Designing an antibody Fv against a Lokiarchaeota NUDIX protein

The target is a NUDIX domain-containing protein from a Candidatus Lokiarchaeota archaeon; the sequence shown may be just one domain of it.

Target: MSKNRKERKFPRITIDSIVDLGDSIVLIKRLNPPFEGQWAIPGGFIELGERVEDAVIRETKEETGLDVRIKNIFNVYSDPNRDPRGHTITLVYICDNIGNADKNLKANTDAEEVRIFKKEEIQNLKLAFDHSKILNDYLNNIK

Starting binder: VH: EVKLHQSGAELVNPGASVKISCKAPGYLFDDGNMEWVKQRPGHGLEWIGEINPYIGETNYNEKFKDKATFTADTSSNTAYMQLSSLTSDDSAVYYCAKAGFKYWGQGTTVTVSS VL: DIELTQSPSSMYASLGERVTITCKASQDVLKDLNWFQQKPGKSPKTLIYHASKLKDGVPSRFSGSGSGQDYSLIISSLEFEDMGIYYCLQDLAIPYTFGGGTKLELK

Backbone model:
């Protein structure tokens, strides 16, 4: 008879990838609720057994079609309420694009659309989750 | 049938405040920001602003930043808009909307007596 | 702010007629453009979102098209129940803005 023991619960972990093209960044339009049809930083859940850095590269490729190189981690966002799906911590990475972003940009099954936005457009853009805070923090940091 | 339900009509004195509620089903409350819109005869539709009900982040149209205040209660799936220092220009129908404006409340008429 | 200019501001049309209403944005709105119908005393009712996606339950005679700055709402064959005021909205950038509306009346 197995022991009735409360299973430990953990926050989920995602990554978000700021693909910085110099004067612009890459965003995706979300395919699914929550925030369906809203722009967001490319990202997703880390898979079990996967290194965070590998998840960044994988998710960025899947959602944007871009091959990227990690420049550095930017920050961790951990407000327990930031994701209405449940307590989710995201690791935000800064990435450089490899190759030609205009030619390689391609939405996949997890994103409705992918586009390049000028950095000055970001402050007023309708963004999912806490991504307005994340991008404003980033853009203020590099000024 | 999916509906956002707003609180009832308000008749108020100049200088007073009013608080309008908008209740959504959970799946819709979880989907994006709550949007608030004003409509006066002859003035069309105006976006007042929005709230992310989970993180409390707000965006106000500059025209309304000193007029409207948004709050939300995730335990009741209800968002609120308070209008302060009411004048006759605030007499209007006010709507909530959700999921990128795909769903609208029935509207709340506010009448500021002269 | 992104301005939306609807044309015409009002129009008369006959039952069965193809109706086109346009919305011109002051800048590219990346297909983040929505269309609503409003009847007297009622709340707006969403017809089209993301420029061309038909909302569930909306009759197939309604369609949307466009990109960049130029968008259209099309009613392929006007029915009596289609009378009302039609609005466009951009929700790409804050502040979100509505067009001035198009009043559609039976001839």
């Amino acid at each position: 008879m197995s022991k009735n023991r409360k299973e430990r619960k953990f926050p989920r972990i995602t990554i978000d990838s700021i693909v910085d093209l110099g004067d612009s960044i890459v965003l995706i339009k979300r395919l699914n609720p929550p925030f369906e049809g809203q722009w967001a930083i490319p990202g997703g859940f880390i898979e079990l057994g996967e290194r965070v850095e590998d998840a960044v590269i994988r998710e960025t490729k899947e959602e944007t079609g871009l091959d990227v190189r990690i420049k550095n981690i930017f920050n961790v966002y951990s407000d327990p309420n930031r994701d209405p799906r449940g307590h989710t911590i995201t690791l935000v990475y800064i990435c450089d694009n490899i190759g030609n972003a205009d030619k390689n940009l391609k939405a996949n099954t997890d994103a409705e659309e992918v586009r390049i936005f000028k950095k000055e457009e970001i402050q007023n853009l309708k963004l999912a989750f806490d991504h307005s805070k994340i991008l404003n923090d980033y853009l203020n940091n590099i000024k | 049938e999916v509906k956002l339900h707003q609180s009832g009509a308000e008749l108020v004195n100049p200088g007073a405040s009013v608080k309008i509620s908008c209740k959504a089903p959970g799946y819709l409350f979880d989907d994006g920001n709550m949007e608030w819109v004003k409509q006066r005869p002859g003035h069309g539709l105006e976006w007042i602003g929005e709230i992310n009900p989970y993180i409390g982040e707000t965006n106000y149209n500059e025209k309304f930043k000193d007029k409207a205040t948004f709050t939300a209660d995730t335990s009741s799936n209800t968002a609120y808009m308070q209008l302060s220092s009411l004048t006759s220009d605030d007499s209007a129908v006010y709507y909530c909307a959700k999921a990128g404006f795909k769903y609208w409340g029935q509207g709340t008429t506010v009448t500021v007596s002269s | 702010d992104i301005e939306l200019t609807q044309s015409p501001s009002s129009m008369y049309a006959s039952l069965g007629e193809r109706v086109t209403i346009t919305c011109k944005a002051s800048q590219d709105v990346l297909k983040d453009l929505n269309w609503f119908q409003q009847k007297p005393g009622k709340s707006p009712k969403t017809l089209i979102y993301h420029a061309s996606k038909l909302k569930d339950g909306v009759p197939s005679r309604f369609s949307g098209s466009g990109s960049g700055q130029d968008y259209s709402l099309i009613i392929s064959s006007l029915e009596f129940e289609d009378m009302g005021i039609y609005y466009c909205l951009q929700d790409l950038a804050i502040p979100y803005t509505f067009g001035g509306g198009t009043k559609l009346e039976l001839k």

The site combines loops (Pro33 to Glu36, Asn81, Arg82, Pro84, Leu125, Lys126, Phe129, Asp130), strands (including Lys29, Trp39, Glu112, Arg115 and Phe117) and helical Asn124. All structures and binding effects here are computed, not measured.

H: and L: mark the binder's heavy and light chains, each numbered sequentially; unprefixed residues belong to the target. Each design is made from, and compared with, the best so far, called the template.

1. Q: After H:D31N + L:L30F, does the binder bind the target more or less avidly? A: Far less avidly, the prediction says. In the template, H:Asp31 in CDR-H1 hydrogen-bonds to the Phe35 backbone, and L:Leu30 in CDR-L1 rests against Arg115 and Phe117. The variant has no reliable placement on the target. A bulkier ring may crowd that patch, but either edit could be responsible.

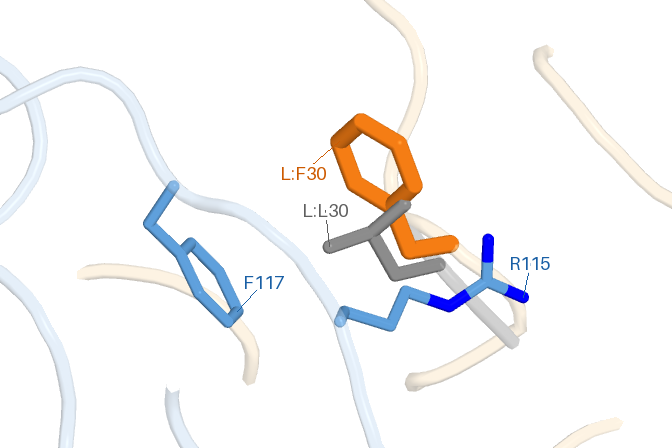
L:L30F near Arg115 and Phe117, with the variant overlaid on the template's pose, the old side chain gray, the new one orange and target residues blue. Throughout, dashed lines are the polar contacts of just the one model drawn; a bond that most other predictions lack is treated as absent in the text.

2. Q: Is the H:D31I + H:G32S variant worth pursuing for binding? A: No, it is predicted to bind far worse. Isoleucine cannot make a side-chain hydrogen bond to Phe35, and serine adds bulk where H:Gly32 grazes Phe35 and Gln38. Either might disturb CDR-H1, though no dependable pose emerges to show how.

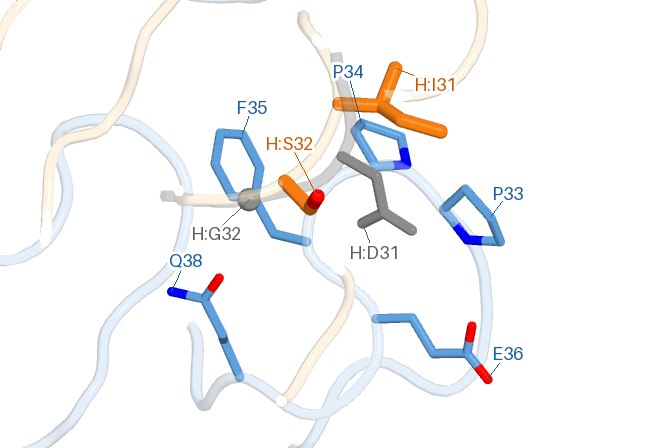
H:D31I + H:G32S beside Pro33 to Glu36 and Gln38.

3. Q: Suppose H:N33P were present. Would this binder become a poorer one? A: Yes, a far poorer one in the model, with no trustworthy pose. H:Asn33 only brushes Phe35, so lost contact is an unlikely explanation. Proline restricts the backbone and removes its amide hydrogen, which may distort CDR-H1.

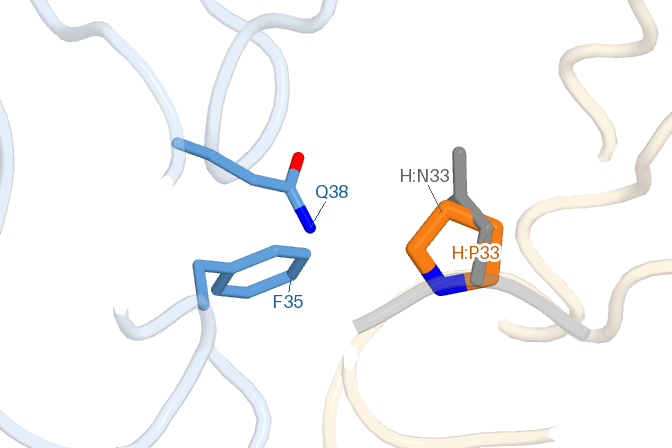
H:N33P near Phe35 and Gln38.

4. Q: How is the thermodynamic favourability of binding affected by L:L30A? A: It is predicted to go up. Alanine gives up leucine's contact with Phe117 but keeps Arg115, and its backbone hydrogen-bonds to Lys29. Nearby, L:Asp28 gains a salt bridge with Arg115. A smaller side chain probably lets CDR-L1 settle against these basic residues. This design becomes the template.

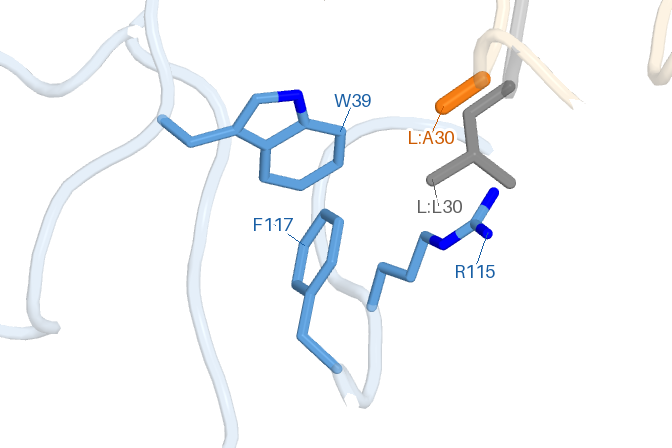
L:L30A with Trp39, Arg115 and Phe117.

5. Q: After H:I55E + L:K31W, is binding more or less avid? A: Much less avid, by prediction. H:Ile55 in CDR-H2 lies against Arg82 and Asp130, while L:Lys31 just reaches Lys29. Glutamate could be repelled by Asp130, or tryptophan could crowd CDR-L1; the variant's pose is too uncertain to tell.

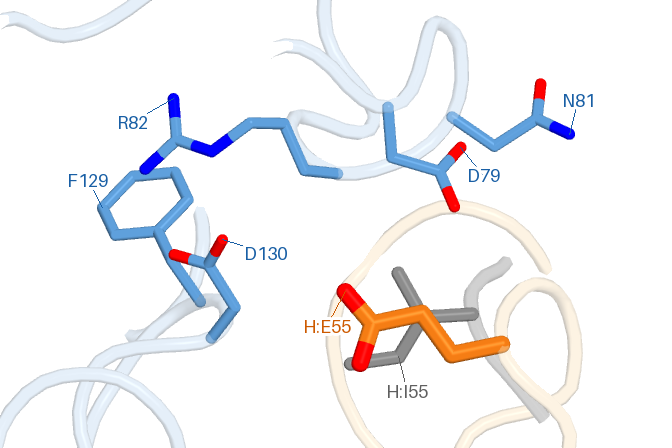
H:I55E near Asn81, Arg82, Phe129 and Asp130.

6. Q: Is the H:D31E variant worth pursuing? A: Not for binding, which is predicted to be about unchanged. The longer acid keeps the bond to the Phe35 backbone, adds one to the Glu36 backbone and meets Pro33 and Pro34. It also comes close to Glu36's negative charge, which may cancel those gains.

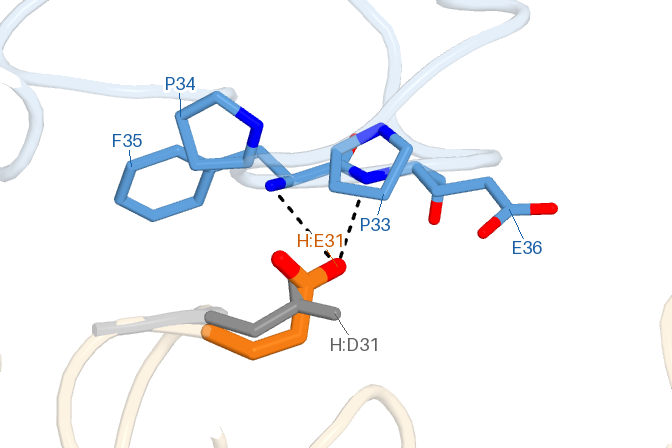
H:D31E beside Pro33, Pro34, Phe35 and Glu36.

7. Q: Suppose L:Y49I were present. Would the binder become poorer? A: No, it is expected to be about as good as before. The framework residue L:Tyr49 only skims Glu36, and isoleucine makes no lasting target contact. The ring apparently contributes little, and the template stays.

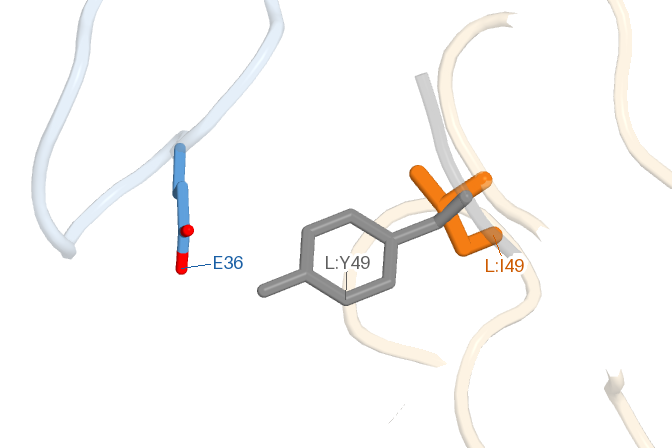
L:Y49I near Glu36.

8. Q: How does H:D30T + H:Y54F affect the favourability of binding? A: It goes up in the model. Both positions lie against Pro84 before and after. H:Phe54 loses tyrosine's contact with Asn81 here, and H:Asp31 now sits near the like-charged Glu36. Shedding a charge and a phenolic hydroxyl may suit the nonpolar proline ring, but the contacts show no clear gain, and neither edit is tested alone. Both enter the template.

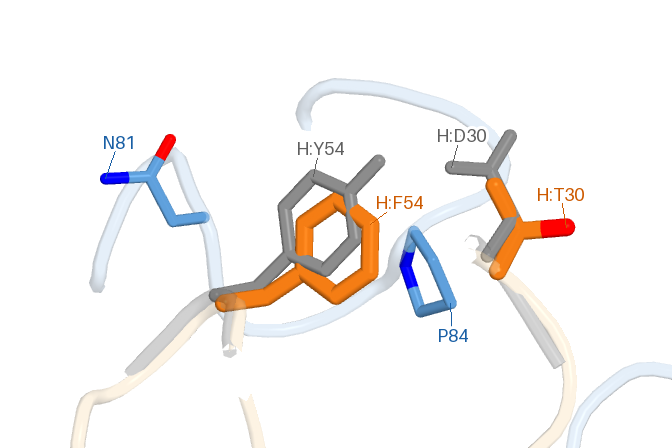
H:D30T + H:Y54F with Asn81 and Pro84.

9. Q: After L:K31S + L:Y96S, does the binder bind more or less avidly? A: More avidly, the model suggests. In CDR-L3, L:Ser96 hydrogen-bonds to Lys126, where tyrosine simply lay against it. H:Trp47 and H:Glu50 now touch that lysine, the glutamate forming a salt bridge, while L:Ala93 loses Asn124. Removing the ring may open a polar pocket for Lys126. However, L:Ser31, still grazing Lys29, removes a positive charge near it and may also help. Both edits are carried forward.

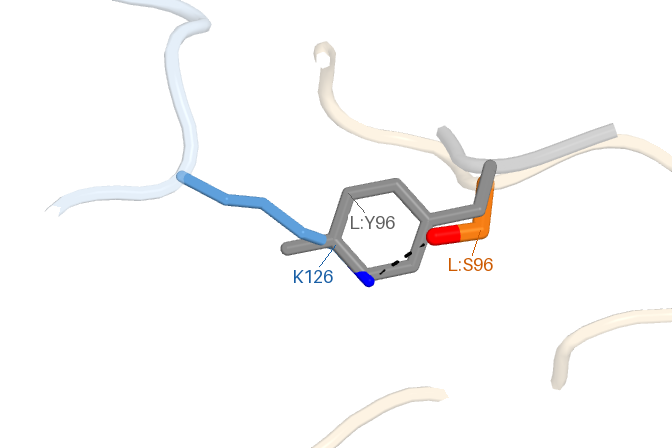
L:Y96S with Lys126.

10. Q: Is the L:L92S variant worth pursuing for binding? A: No, its predicted binding is far worse. This CDR-L3 position keeps its backbone hydrogen bond with Lys126 but loses leucine's packing against Phe117 and Leu125. H:Trp47 and H:Glu50 also lose packing with Lys126, and scattered new contacts do not compensate. Small, polar serine probably leaves the hydrophobic patch poorly covered.

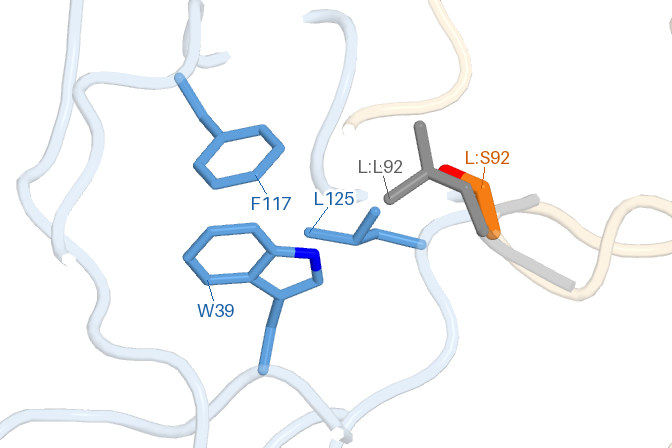
L:L92S with Trp39, Phe117 and Leu125.

11. Q: Suppose H:T30R + H:K102P were present. Would the binder become poorer? A: Yes, it is predicted to be poorer. Arginine keeps threonine's contact with Pro84, but proline in CDR-H3 abolishes H:Lys102's salt bridge with Glu36. H:Asn52 gains a hydrogen bond to the Phe129 backbone. The lost charge pair or a stiffened loop may explain the decline, though arginine could share the blame.

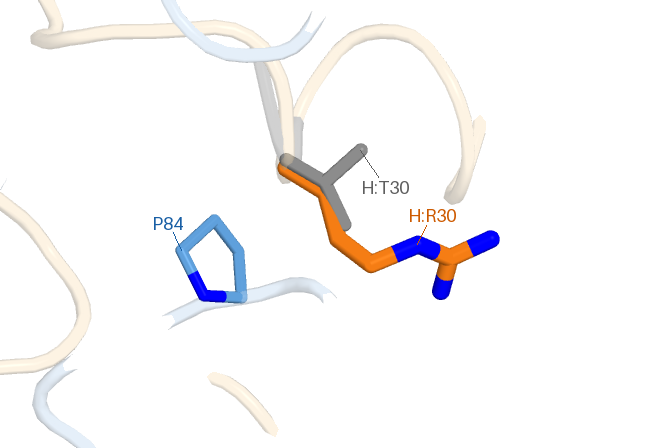
H:T30R beside Pro84.

12. Q: How is the favourability of binding affected by H:D31G + L:I94Y? A: It falls steeply in the prediction. Glycine bonds to Phe35 through its backbone in place of aspartate's side chain. Tyrosine keeps L:Ile94's backbone bond with Asn124 and spreads across Asn124, Leu125 and Lys126. Meanwhile, H:Thr30 loses Pro84, and H:Trp47 and H:Glu50 lose packing with Lys126. A looser CDR-H1 or a crowded lysine pocket could be the cause.

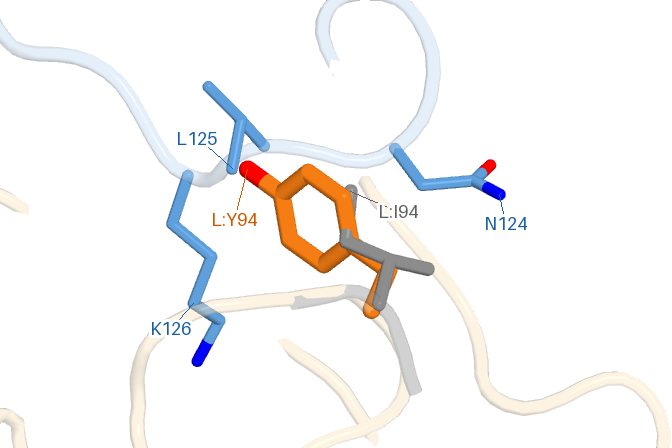
L:I94Y with Asn124, Leu125 and Lys126.

13. Q: After L:A30G, is binding more or less avid? A: Apparently neither; predicted binding is about unchanged. Glycine loses alanine's backbone bond to Lys29 and its contact with Trp39, and only grazes Arg115. L:Ser31 picks up a hydrogen bond to Lys29, perhaps compensating. Smallness seems to matter more here than any one contact. The template keeps alanine.

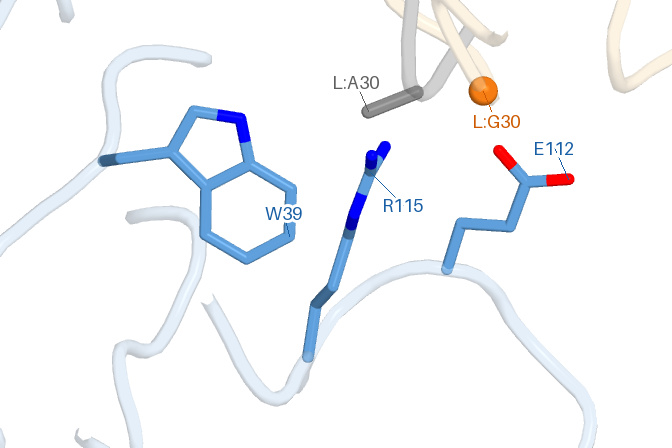
L:A30G with Trp39, Glu112 and Arg115.

14. Q: Is H:D31E + L:D28N worth pursuing? A: Not for binding; the model finds it about the same. Glutamate again reaches along Pro33 to Glu36, close to the latter's charge. L:Asn28 replaces the Arg115 salt bridge with a hydrogen bond, and H:Lys102 loses its bridge to Glu36. Neither bridge appears indispensable, at least with the added glutamate contacts.

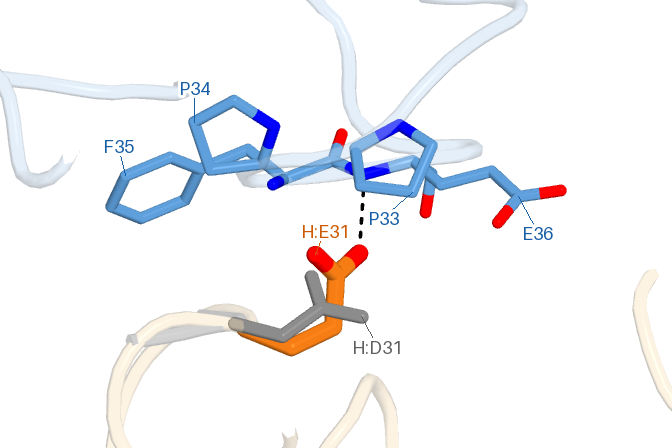
H:D31E beside Pro33, Pro34, Phe35 and Glu36.

15. Q: Suppose L:S96Q were present. Would the binder become poorer? A: No, its computed binding is about as good as before. Glutamine keeps the hydrogen bond to Lys126 and also lies along it, while H:Trp47's contact and L:Asp91's salt bridge with that lysine disappear. The pocket seems to accept either polar side chain by trading contacts. Serine stays.

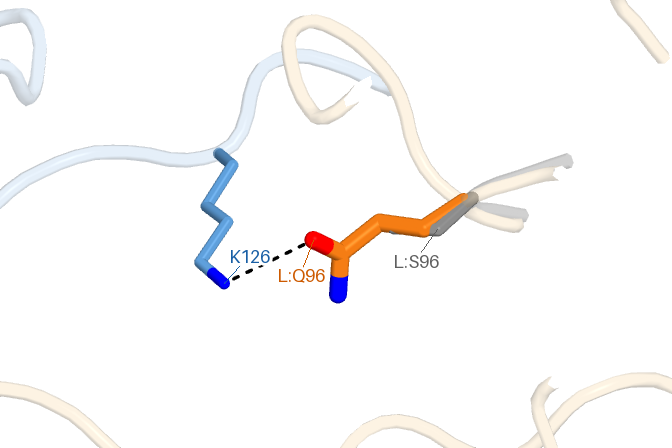
L:S96Q with Lys126.

16. Q: How does H:N33W + L:D32Y affect the favourability of binding? A: It is predicted to drop sharply, leaving no credible pose. Tyrosine removes the CDR-L1 acid that forms a salt bridge with Lys29 and a hydrogen bond with Trp39. Tryptophan adds a large ring where H:Asn33 scarcely meets Phe35. Either could account for the loss.

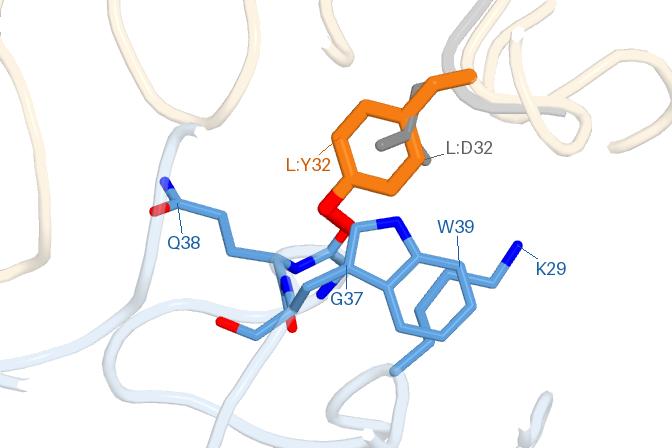
L:D32Y near Lys29, Gly37, Gln38 and Trp39.

17. Q: After H:F54R + L:D32P, does the binder bind more or less avidly? A: Far less avidly, according to the model. Arginine retains the contacts H:Phe54 makes with Asn81 and Pro84 in this template, adding a hydrogen bond to the Asn81 backbone. Proline loses both the Lys29 salt bridge and the Trp39 hydrogen bond. L:Ala30 and L:Ser31 form substitute bonds, while H:Thr30 loses Pro84 and H:Ile55 loses Asp130. Removing L:Asp32 is a plausible cause, but is not tested alone.

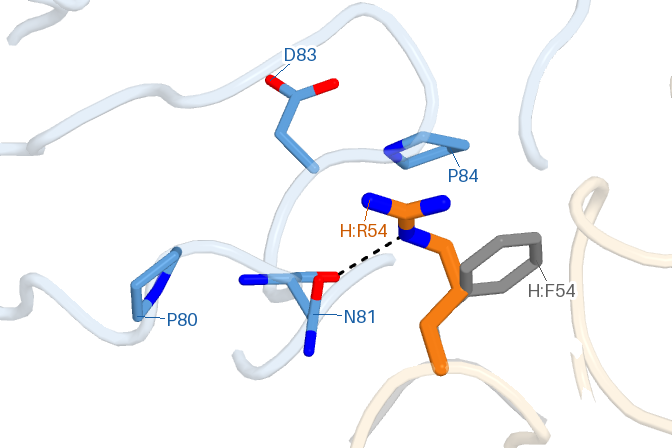
H:F54R with Pro80, Asn81, Asp83 and Pro84.

The best overall is design 9, carrying H:D30T + H:Y54F + L:L30A + L:K31S + L:Y96S. It has a confidently modelled interface and is predicted to bind far better than the starting Fv.

Final binder: VH: EVKLHQSGAELVNPGASVKISCKAPGYLFTDGNMEWVKQRPGHGLEWIGEINPFIGETNYNEKFKDKATFTADTSSNTAYMQLSSLTSDDSAVYYCAKAGFKYWGQGTTVTVSS VL: DIELTQSPSSMYASLGERVTITCKASQDVASDLNWFQQKPGKSPKTLIYHASKLKDGVPSRFSGSGSGQDYSLIISSLEFEDMGIYYCLQDLAIPSTFGGGTKLELK

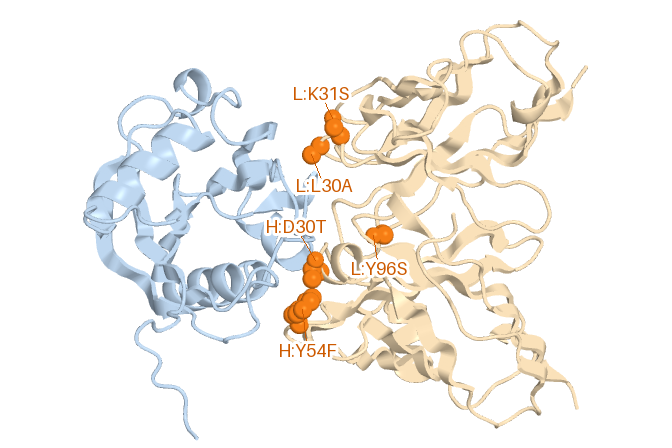
The whole final complex, with the target pale blue, the binder pale orange and side chains that differ from the start as orange spheres.

What does this target want? The predictions favor an acidic, polar pocket for Lys126, built from H:Glu35, H:Glu50, L:Asp91 and serine or glutamine at L:96, with H:Trp47 and L:Ile94 alongside. They favor hydrophobic L:Leu92 over Phe117 and Leu125, a small residue at L:30, and L:Asp32 facing Lys29 and Trp39. On the heavy chain, they favor either acid at H:31 for the Phe35 backbone, uncharged H:Thr30 and H:Phe54 against Pro84, and keeping H:Ile55 and H:Lys102. Positions L:28 and L:49 appear more forgiving.

The clearest edits to avoid, each far worse alone in the model, are serine at L:92 and proline at H:33. Bulky aromatics at L:30, L:31, L:32, L:94 or H:33 also appear in much poorer designs, as does removal of the acid at H:31 or L:32, but always with a second edit, so those warnings are less certain.